# A minibinder against acyl carrier protein

The starting design is an 89-residue helical minibinder set against acyl carrier protein from Bacteroidota.

Target: MEHIVIEQKVKEVLISVLNLNKTVDELSNDQALFGNDENPGLFDDSLAVLEVTSVLMAEFELEASDFGEESFKTVGTLAQRIYDVLHLAVV

Starting binder: MTQKQLKRELEAAYDAGDDETAADLFRQIAHGLEEEQRPALEVFSAAGLRIIRDDLRRTRDRYAGLAGEAAAIFSDVIQAAEDLIRRKQ

Folding the sequences together gives this model.
């Protein structure tokens, strides 16, 4: 699966689950997920965090161990992690 | 309807004093949490789990009076997060 397709699917899930008033084109790969005081992220509600994660696990057939500590920093890091996992399972 | 949308509706109904609607929404959220979202807890570090657990506790405590079964479901998921924190730290 191409990296751009993974990015689009991740952004679609975020927009849908988080009920964002944005299109895929308007959501930057640099957008923080967990964030901090200086750069608040999209993940401001634990129910939303868990729902995004469970939807992505189902969409891409991932296991919890497939995610790393840094996966949820930004939209881009999440998409890259998923890409790396999917391409490590070369057939 | 997403869990974020349901929580927004729950907050509105609760603030309006519509306890019957709020209780129904709280039950729906609790069932979604247990049925769909609980496995995702395994994804997060102990630090991330503490953030998630504390937020789940706040939600449970705010709405516990509406539906005891739903509060119990939240407590079960909170306990699962606690167990994971111990294993991961």
């Amino acid at each position: 699966m191409e990296h751009i397709v993974i990015e689009q699917k991740v952004k679609e899930v975020l927009i849908s689950v988080l009920n964002l008033n944005k299109t895929v084109d308007e959501l930057s790969n640099d957008q923080a997920l967990f964030g901090n005081d200086e750069n608040p992220g999209l993940f401001d509600d634990s129910l939303a965090v868990l729902e995004v994660t469970s939807v992505l696990m189902a969409e891409f057939e991932l296991e919890a161990s497939d995610f790393g500590e840094e996966s949820f920093k930004t939209v881009g890091t999440l998409a890259q992690r998923i890409y790396d996992v999917l391409h490590l399972a070369v057939v | 309807m997403t869990q974020k949308q349901l929580k927004r509706e729950l907050e509105a109904a609760y603030d309006a004093g519509d306890d019957e609607t709020a209780a129904d929404l709280f039950r729906q959220i609790a069932h979604g949490l247990e049925e769909e979202q609980r496995p995702a807890l395994e994804v997060f570090s102990a630090a991330g789990l503490r953030i998630i657990r504390d937020d789940l506790r706040r939600t449970r405590d705010r709405y516990a009076g509406l539906a005891g079964e739903a509060a119990a479901i939240f407590s079960d998921v909170i306990q699962a997060a606690e167990d994971l924190i111990r294993r991961k730290q």

The binder's first helix pairs K4 and K7 with target D44 and D45. Its second and third helices cover target L47 and L50, while V43 and the loop residue F44 meet a hydrophobic patch including target F34, F67 and F72.

All structures and outcomes here are model predictions, untested by experiment. Each trial alters the reference, the best design so far, and residues are the binder's unless marked as the target's.

## The end of the second helix

Trial 1 makes E36H and V43M. E36 grazes target S54, and V43 rests on target T53, A64, F67 and F72. Computed binding goes down. M43 lacks the contact with target A64, so a flexible, unbranched chain may fit less well.

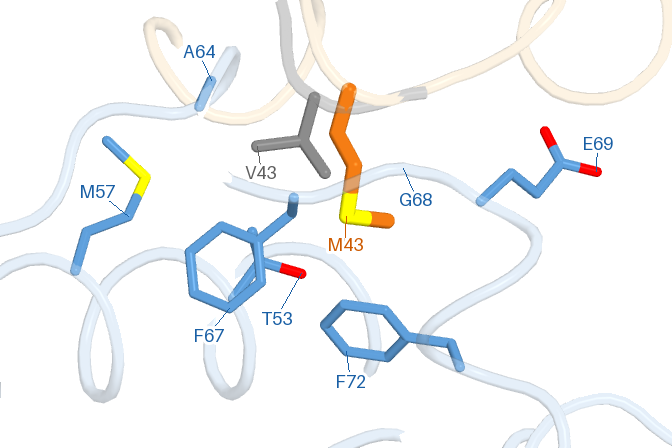
V43M near target A64, F67 and F72, with the old side chain gray, the new orange and target residues blue. These views use one predicted model apiece and draw its polar contacts as dashes; the text follows the consensus of the predictions, so the two can differ.

Trial 2 changes the same residues, as E36R and V43I, and adds G48R where glycine has no steady contact. This comes out ahead in the prediction and becomes the reference. I43 trades target T53 for G68, R48 reaches target F34 and E69, and S45 hydrogen-bonds to that glutamate. Wider coverage of the patch probably contributes, though no change is isolated.

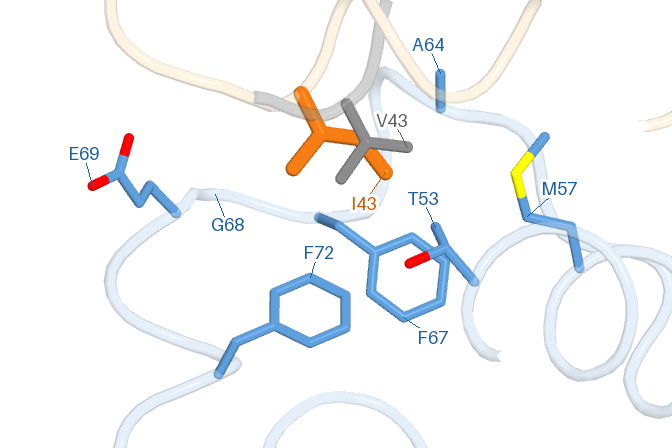
V43I near target A64, F67, G68 and F72.

## Polar contacts around the target's serines

Trial 3 pairs A40Q with D55T. A40 lies against target T53, and D55 hydrogen-bonds to target S46. The pair is predicted to be tolerated, leaving the reference unchanged. Q40 adds hydrogen bonds to target L50 and S54, and T55 still bonds to target S46, but losing K7's salt bridge may offset the gains.

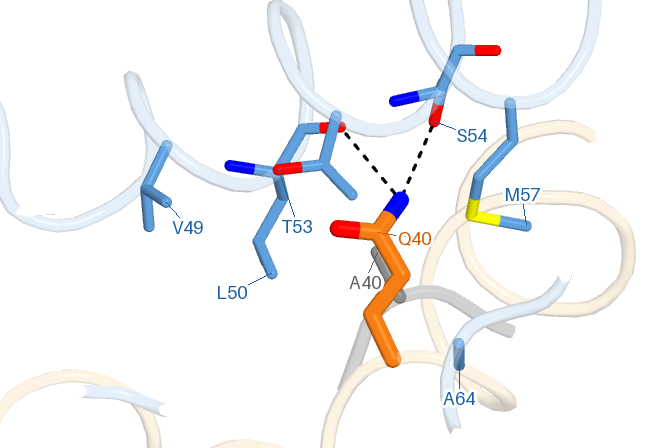
A40Q beside target L50, T53 and S54.

Trial 4 combines Q5L, P39N and D55N. Q5 and D55 hydrogen-bond to target N19 and S46 respectively, while P39 brushes target M57 and A64. The set is expected to hurt. Both hydrogen bonds disappear while the side chains stay in contact, perhaps leaving polar groups unsatisfied.

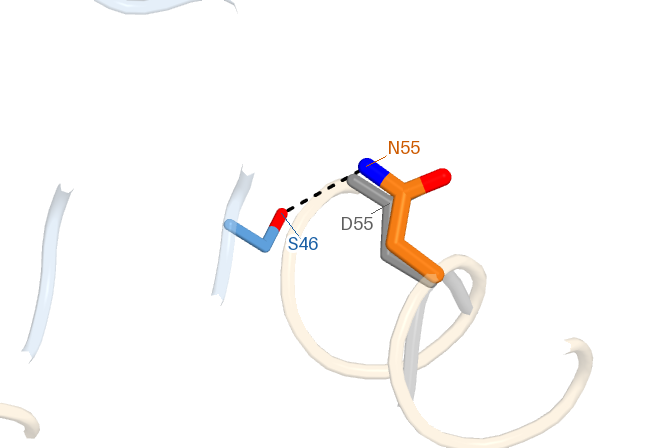
D55N beside target S46.

## The loop and its flanking helices

Trial 5 makes R8M and F44M. R8 skims target N19, and F44 nestles against target F34, V49 and F72. The changes are predicted to weaken binding. M8 has no steady partner and M44 keeps only target F34, suggesting that a broad ring spans this patch better.

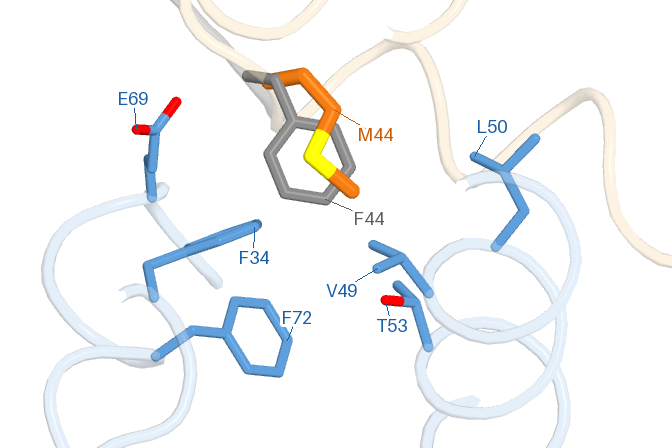
F44M among target F34, V49 and F72.

In trial 6, Q5T replaces a hydrogen-bond partner of target N19, and L41W a leucine lying on target L50. Computed binding holds level, and the reference stays. T5 preserves the bond, while W41 hardly reaches target L50. New R36 contacts with target E51 and S54 may compensate.

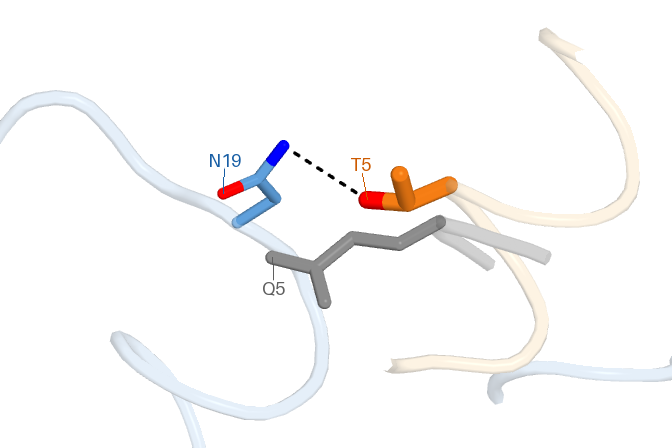
Q5T beside target N19.

Trial 7 joins Q5F, L41A and F44M, at residues touching target N19, L50 and the hydrophobic patch respectively. It comes out behind in the prediction. F5 cannot keep the hydrogen bond, A41 only grazes target L50, and M44 again misses target F72. Each loss could contribute.

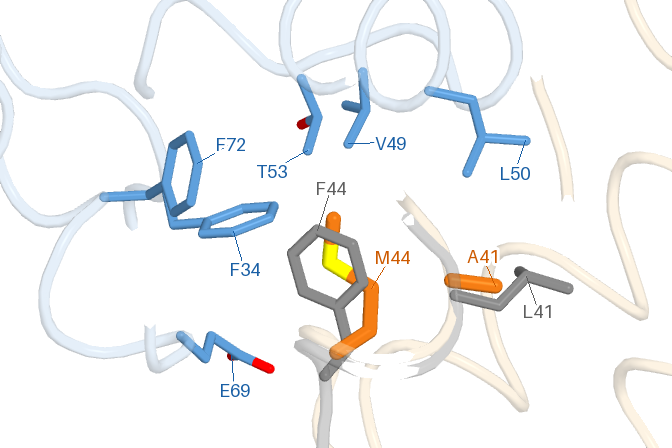
F44M and L41A near target F34, V49, L50 and F72.

Trial 8 makes K7H, I51V and L56D. K7 forms a salt bridge with target D45, I51 brushes target S46, and L56 covers target L47. Computed binding goes down sharply. H7 exchanges the bridge for contact with target L47, V51 has no steady partner, and D56 scarcely meets the target. Losing a charge pair while putting a carboxylate beside a leucine is probably costly.

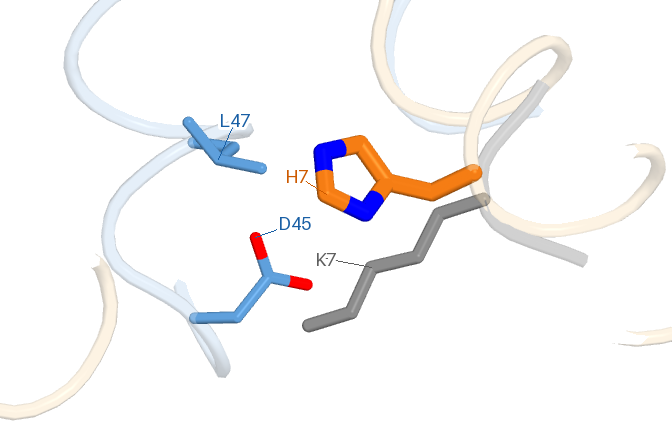
K7H near target D45 and L47.

Trial 9 brings L33Y, F44D and R48H. L33 lightly touches target L47 and L50, F44 occupies the patch, and R48 lies on target F34 and E69. The combination is predicted to be damaging. Y33 and H48 gain packing, but the new aspartate makes only a backbone hydrogen bond to target F67, and I43 loses most of its partners. The patch seems poorly suited to an acid.

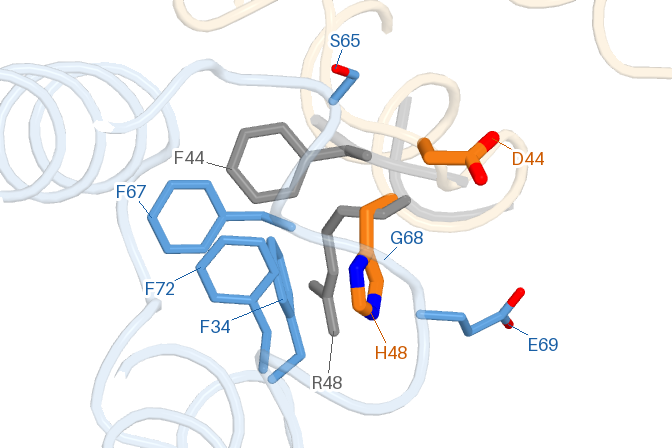
F44D and R48H near target F34, F67, E69 and F72, with the old binder laid onto the new pose.

Trial 10 makes R36S, R48N and D55E. R36 grazes target S54, R48 meets target F34 and E69, and D55 bonds to target S46. These changes are expected to hurt. N48 hydrogen-bonds to target E69 but loses target F34, and E55 approaches the like charge of target D45. The shorter reach at position 48 may matter.

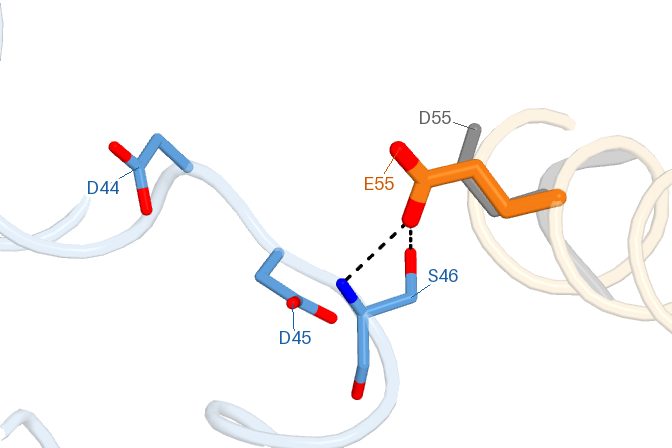
D55E near target D44, D45 and S46.

## The periphery and the helical face

Trial 11 introduces M1S and F26Y, where neither old residue steadily touches the target. The pair is predicted to be advantageous and is carried into the reference. Neither new residue makes steady contact either. F44 gains target E69, but the contacts do not clearly explain the result.

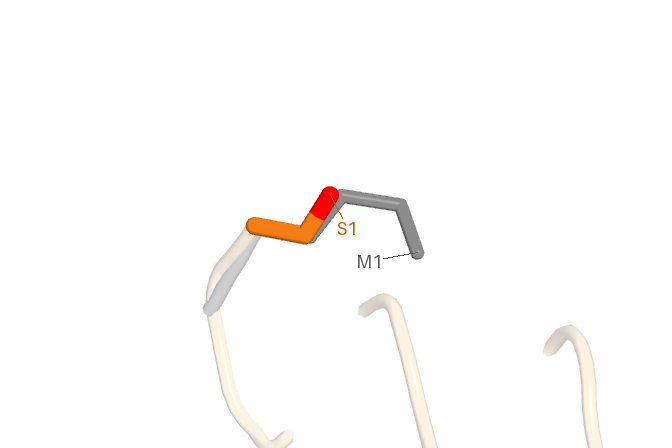
M1S, with no target residue close enough to draw.

Trial 12 combines L33R, I43V and I51L. L33 sits on target L47, I43 on target A64, F67, G68 and F72, and I51 just reaches target S46. The variant falls far behind in the prediction. V43 loses target G68, L51 remains marginal, and R33 stays against target L47. A charge on that nonpolar surface is a plausible cause.

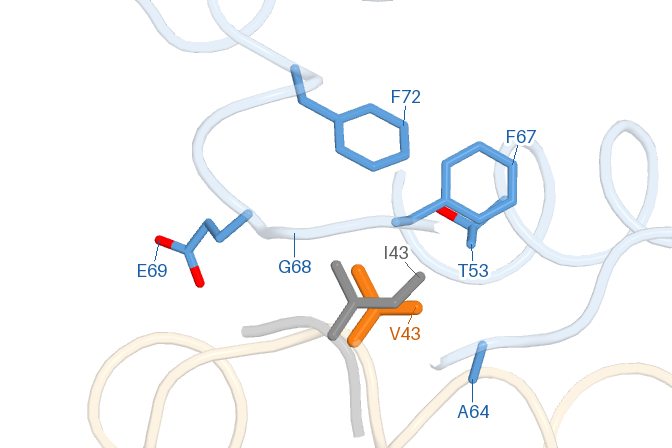
I43V near target A64, F67, G68 and F72.

Trial 13 makes I29Q, R48E and I52Y. I29 skims target L47, R48 contacts target F34 and E69, and I52 rests on target S46 and L50. The set is predicted to be severely damaging. No reliable bound arrangement emerges, so repulsion between E48 and target E69, or crowding by tyrosine, remains conjecture.

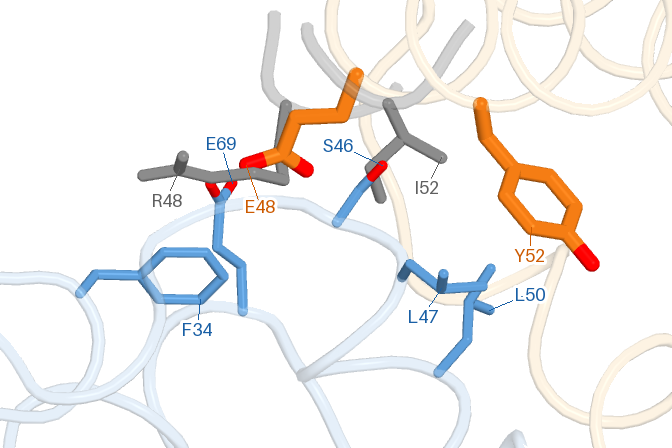
I52Y and R48E with target F34, S46, L50 and E69.

## Along the second helix and into the loop

Trial 14 pairs L25A, at a residue without steady target contact, with A40P, where alanine touches target T53. Computed binding is about unchanged, and the reference stands. P40 adds target S54, to which R36 also hydrogen-bonds. Proline's compact ring appears to fit here.

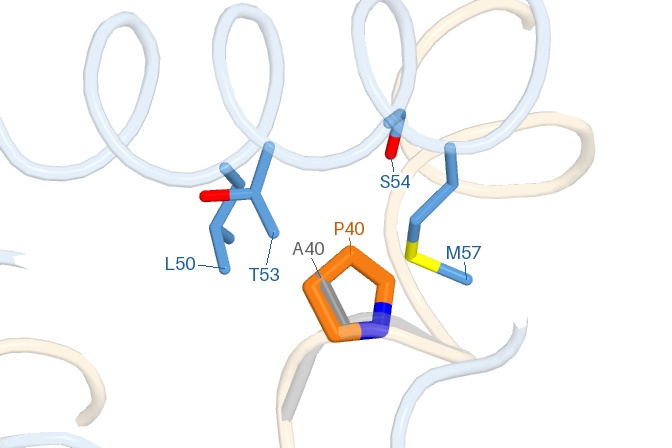
A40P beside target T53 and S54.

Trial 15 makes P39N, A40L and I43W. P39 brushes target M57 and A64, A40 meets target T53, and I43 sits in the patch. The changes are predicted to weaken binding greatly. L40 shifts to target L50 and W43 adds target E69, but L41 loses target L50 and F44 loses target E69 and F72. The added bulk probably displaces these neighbors.

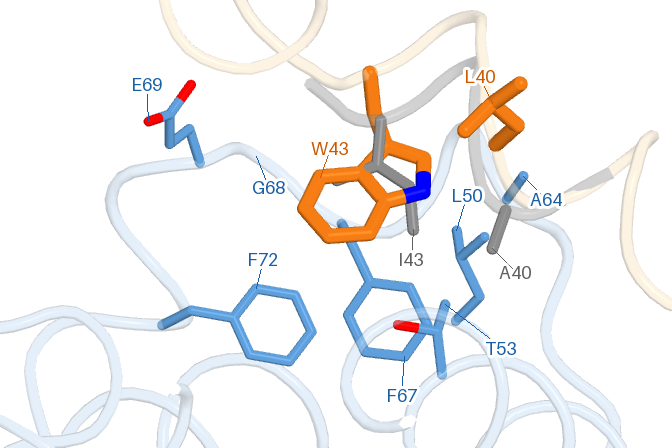
I43W and A40L near target L50, T53, E69 and F72.

Trial 16 combines E20D, Q37G and A40P. E20 has no steady partner, Q37 lies on target L50 and E51, and A40 on target T53. Computed binding goes up, making this the reference. P40 spans target L50, T53 and S54, and R36 forms a salt bridge with target E51. Since proline brings no net gain in trial 14, removing the glutamine side chain may help the helix settle, although E20D could contribute.

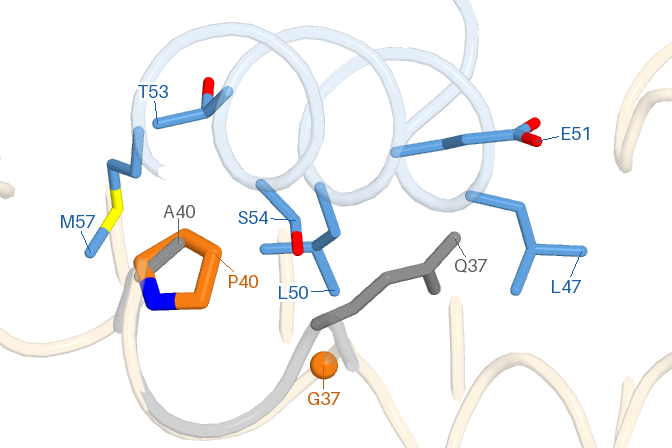
A40P and Q37G near target L50, E51, T53 and S54.

Trial 17 makes G32T, E34G and I43V. Of the old residues, only I43, in the patch, steadily touches the target. The set is predicted to be tolerated but is not adopted. V43 again loses target G68, and R36's salt bridge gives way to one between R48 and target E69. Valine thus seems adequate, which points to L33R or I51L as the trouble in trial 12.

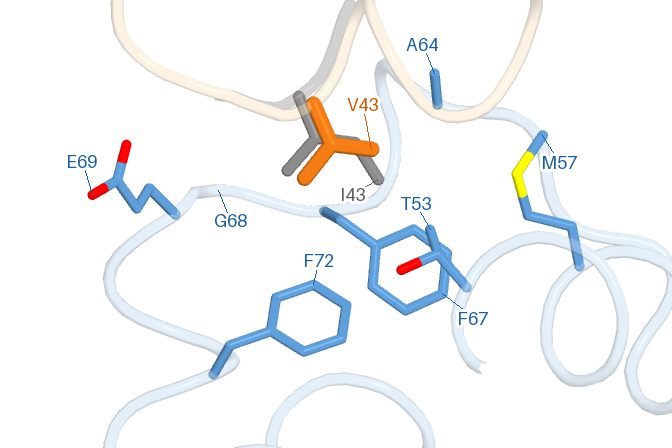
I43V beside target A64, F67, G68 and F72.

Trial 18 brings F44R, S45H and I52H. F44 contacts target F34, V49 and F72, S45 hydrogen-bonds to target E69, and I52 touches target S46. Together they are expected to hurt badly. The binder cannot be placed with confidence, so new contacts are unknown. Removing the aromatic ring and the adjacent serine plausibly unseats the loop.

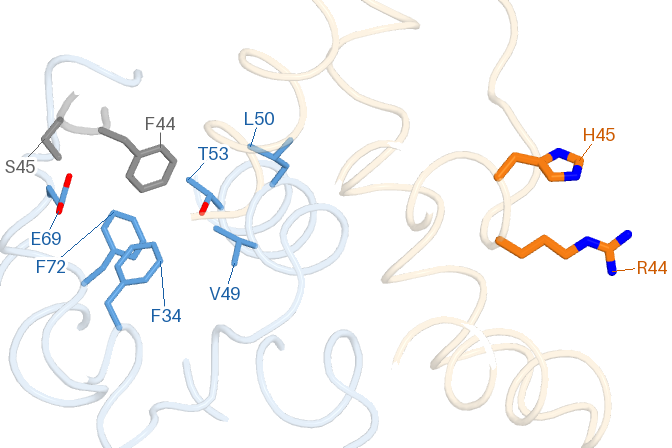
F44R and S45H near target F34, V49, E69 and F72, with the variant laid onto the earlier design's pose.

## The whole interface

The best design comes from trial 16 and carries M1S, E20D, F26Y, E36R, Q37G, A40P, V43I and G48R. It comes out far ahead of the start in the prediction, with a confidently modelled interface.

Final binder: STQKQLKRELEAAYDAGDDDTAADLYRQIAHGLEERGRPPLEIFSAARLRIIRDDLRRTRDRYAGLAGEAAAIFSDVIQAAEDLIRRKQ

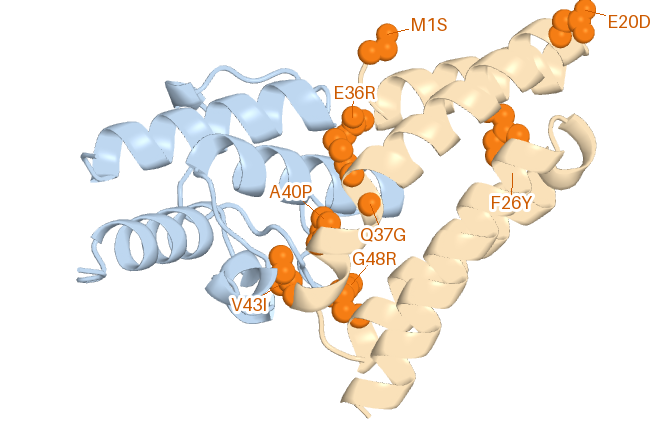
The final complex, with the target pale blue, the binder pale orange and side chains that differ from the start as orange spheres.

The predictions favor a binder that covers the target's hydrophobic patch with phenylalanine at 44 and a branched isoleucine or valine at 43. Beside them, S45 hydrogen-bonds to target E69, and a long arginine at 48 reaches target F34 and E69. Nonpolar I29, L33, L41 and L56 cover target L47 and L50, joined by a compact P40 in company with G37. Around these, K4, K7 and R36 complement target D44, D45 and E51, while target S46 takes packing from I52 and hydrogen bonds from D55.

The predictions disfavor replacing the ring at 44 with methionine or a charged residue, enlarging 40 and 43 together, putting charge at 33 or 56, and facing target E69 with an acid at 48. Because every trial combines changes, each of these preferences remains an inference.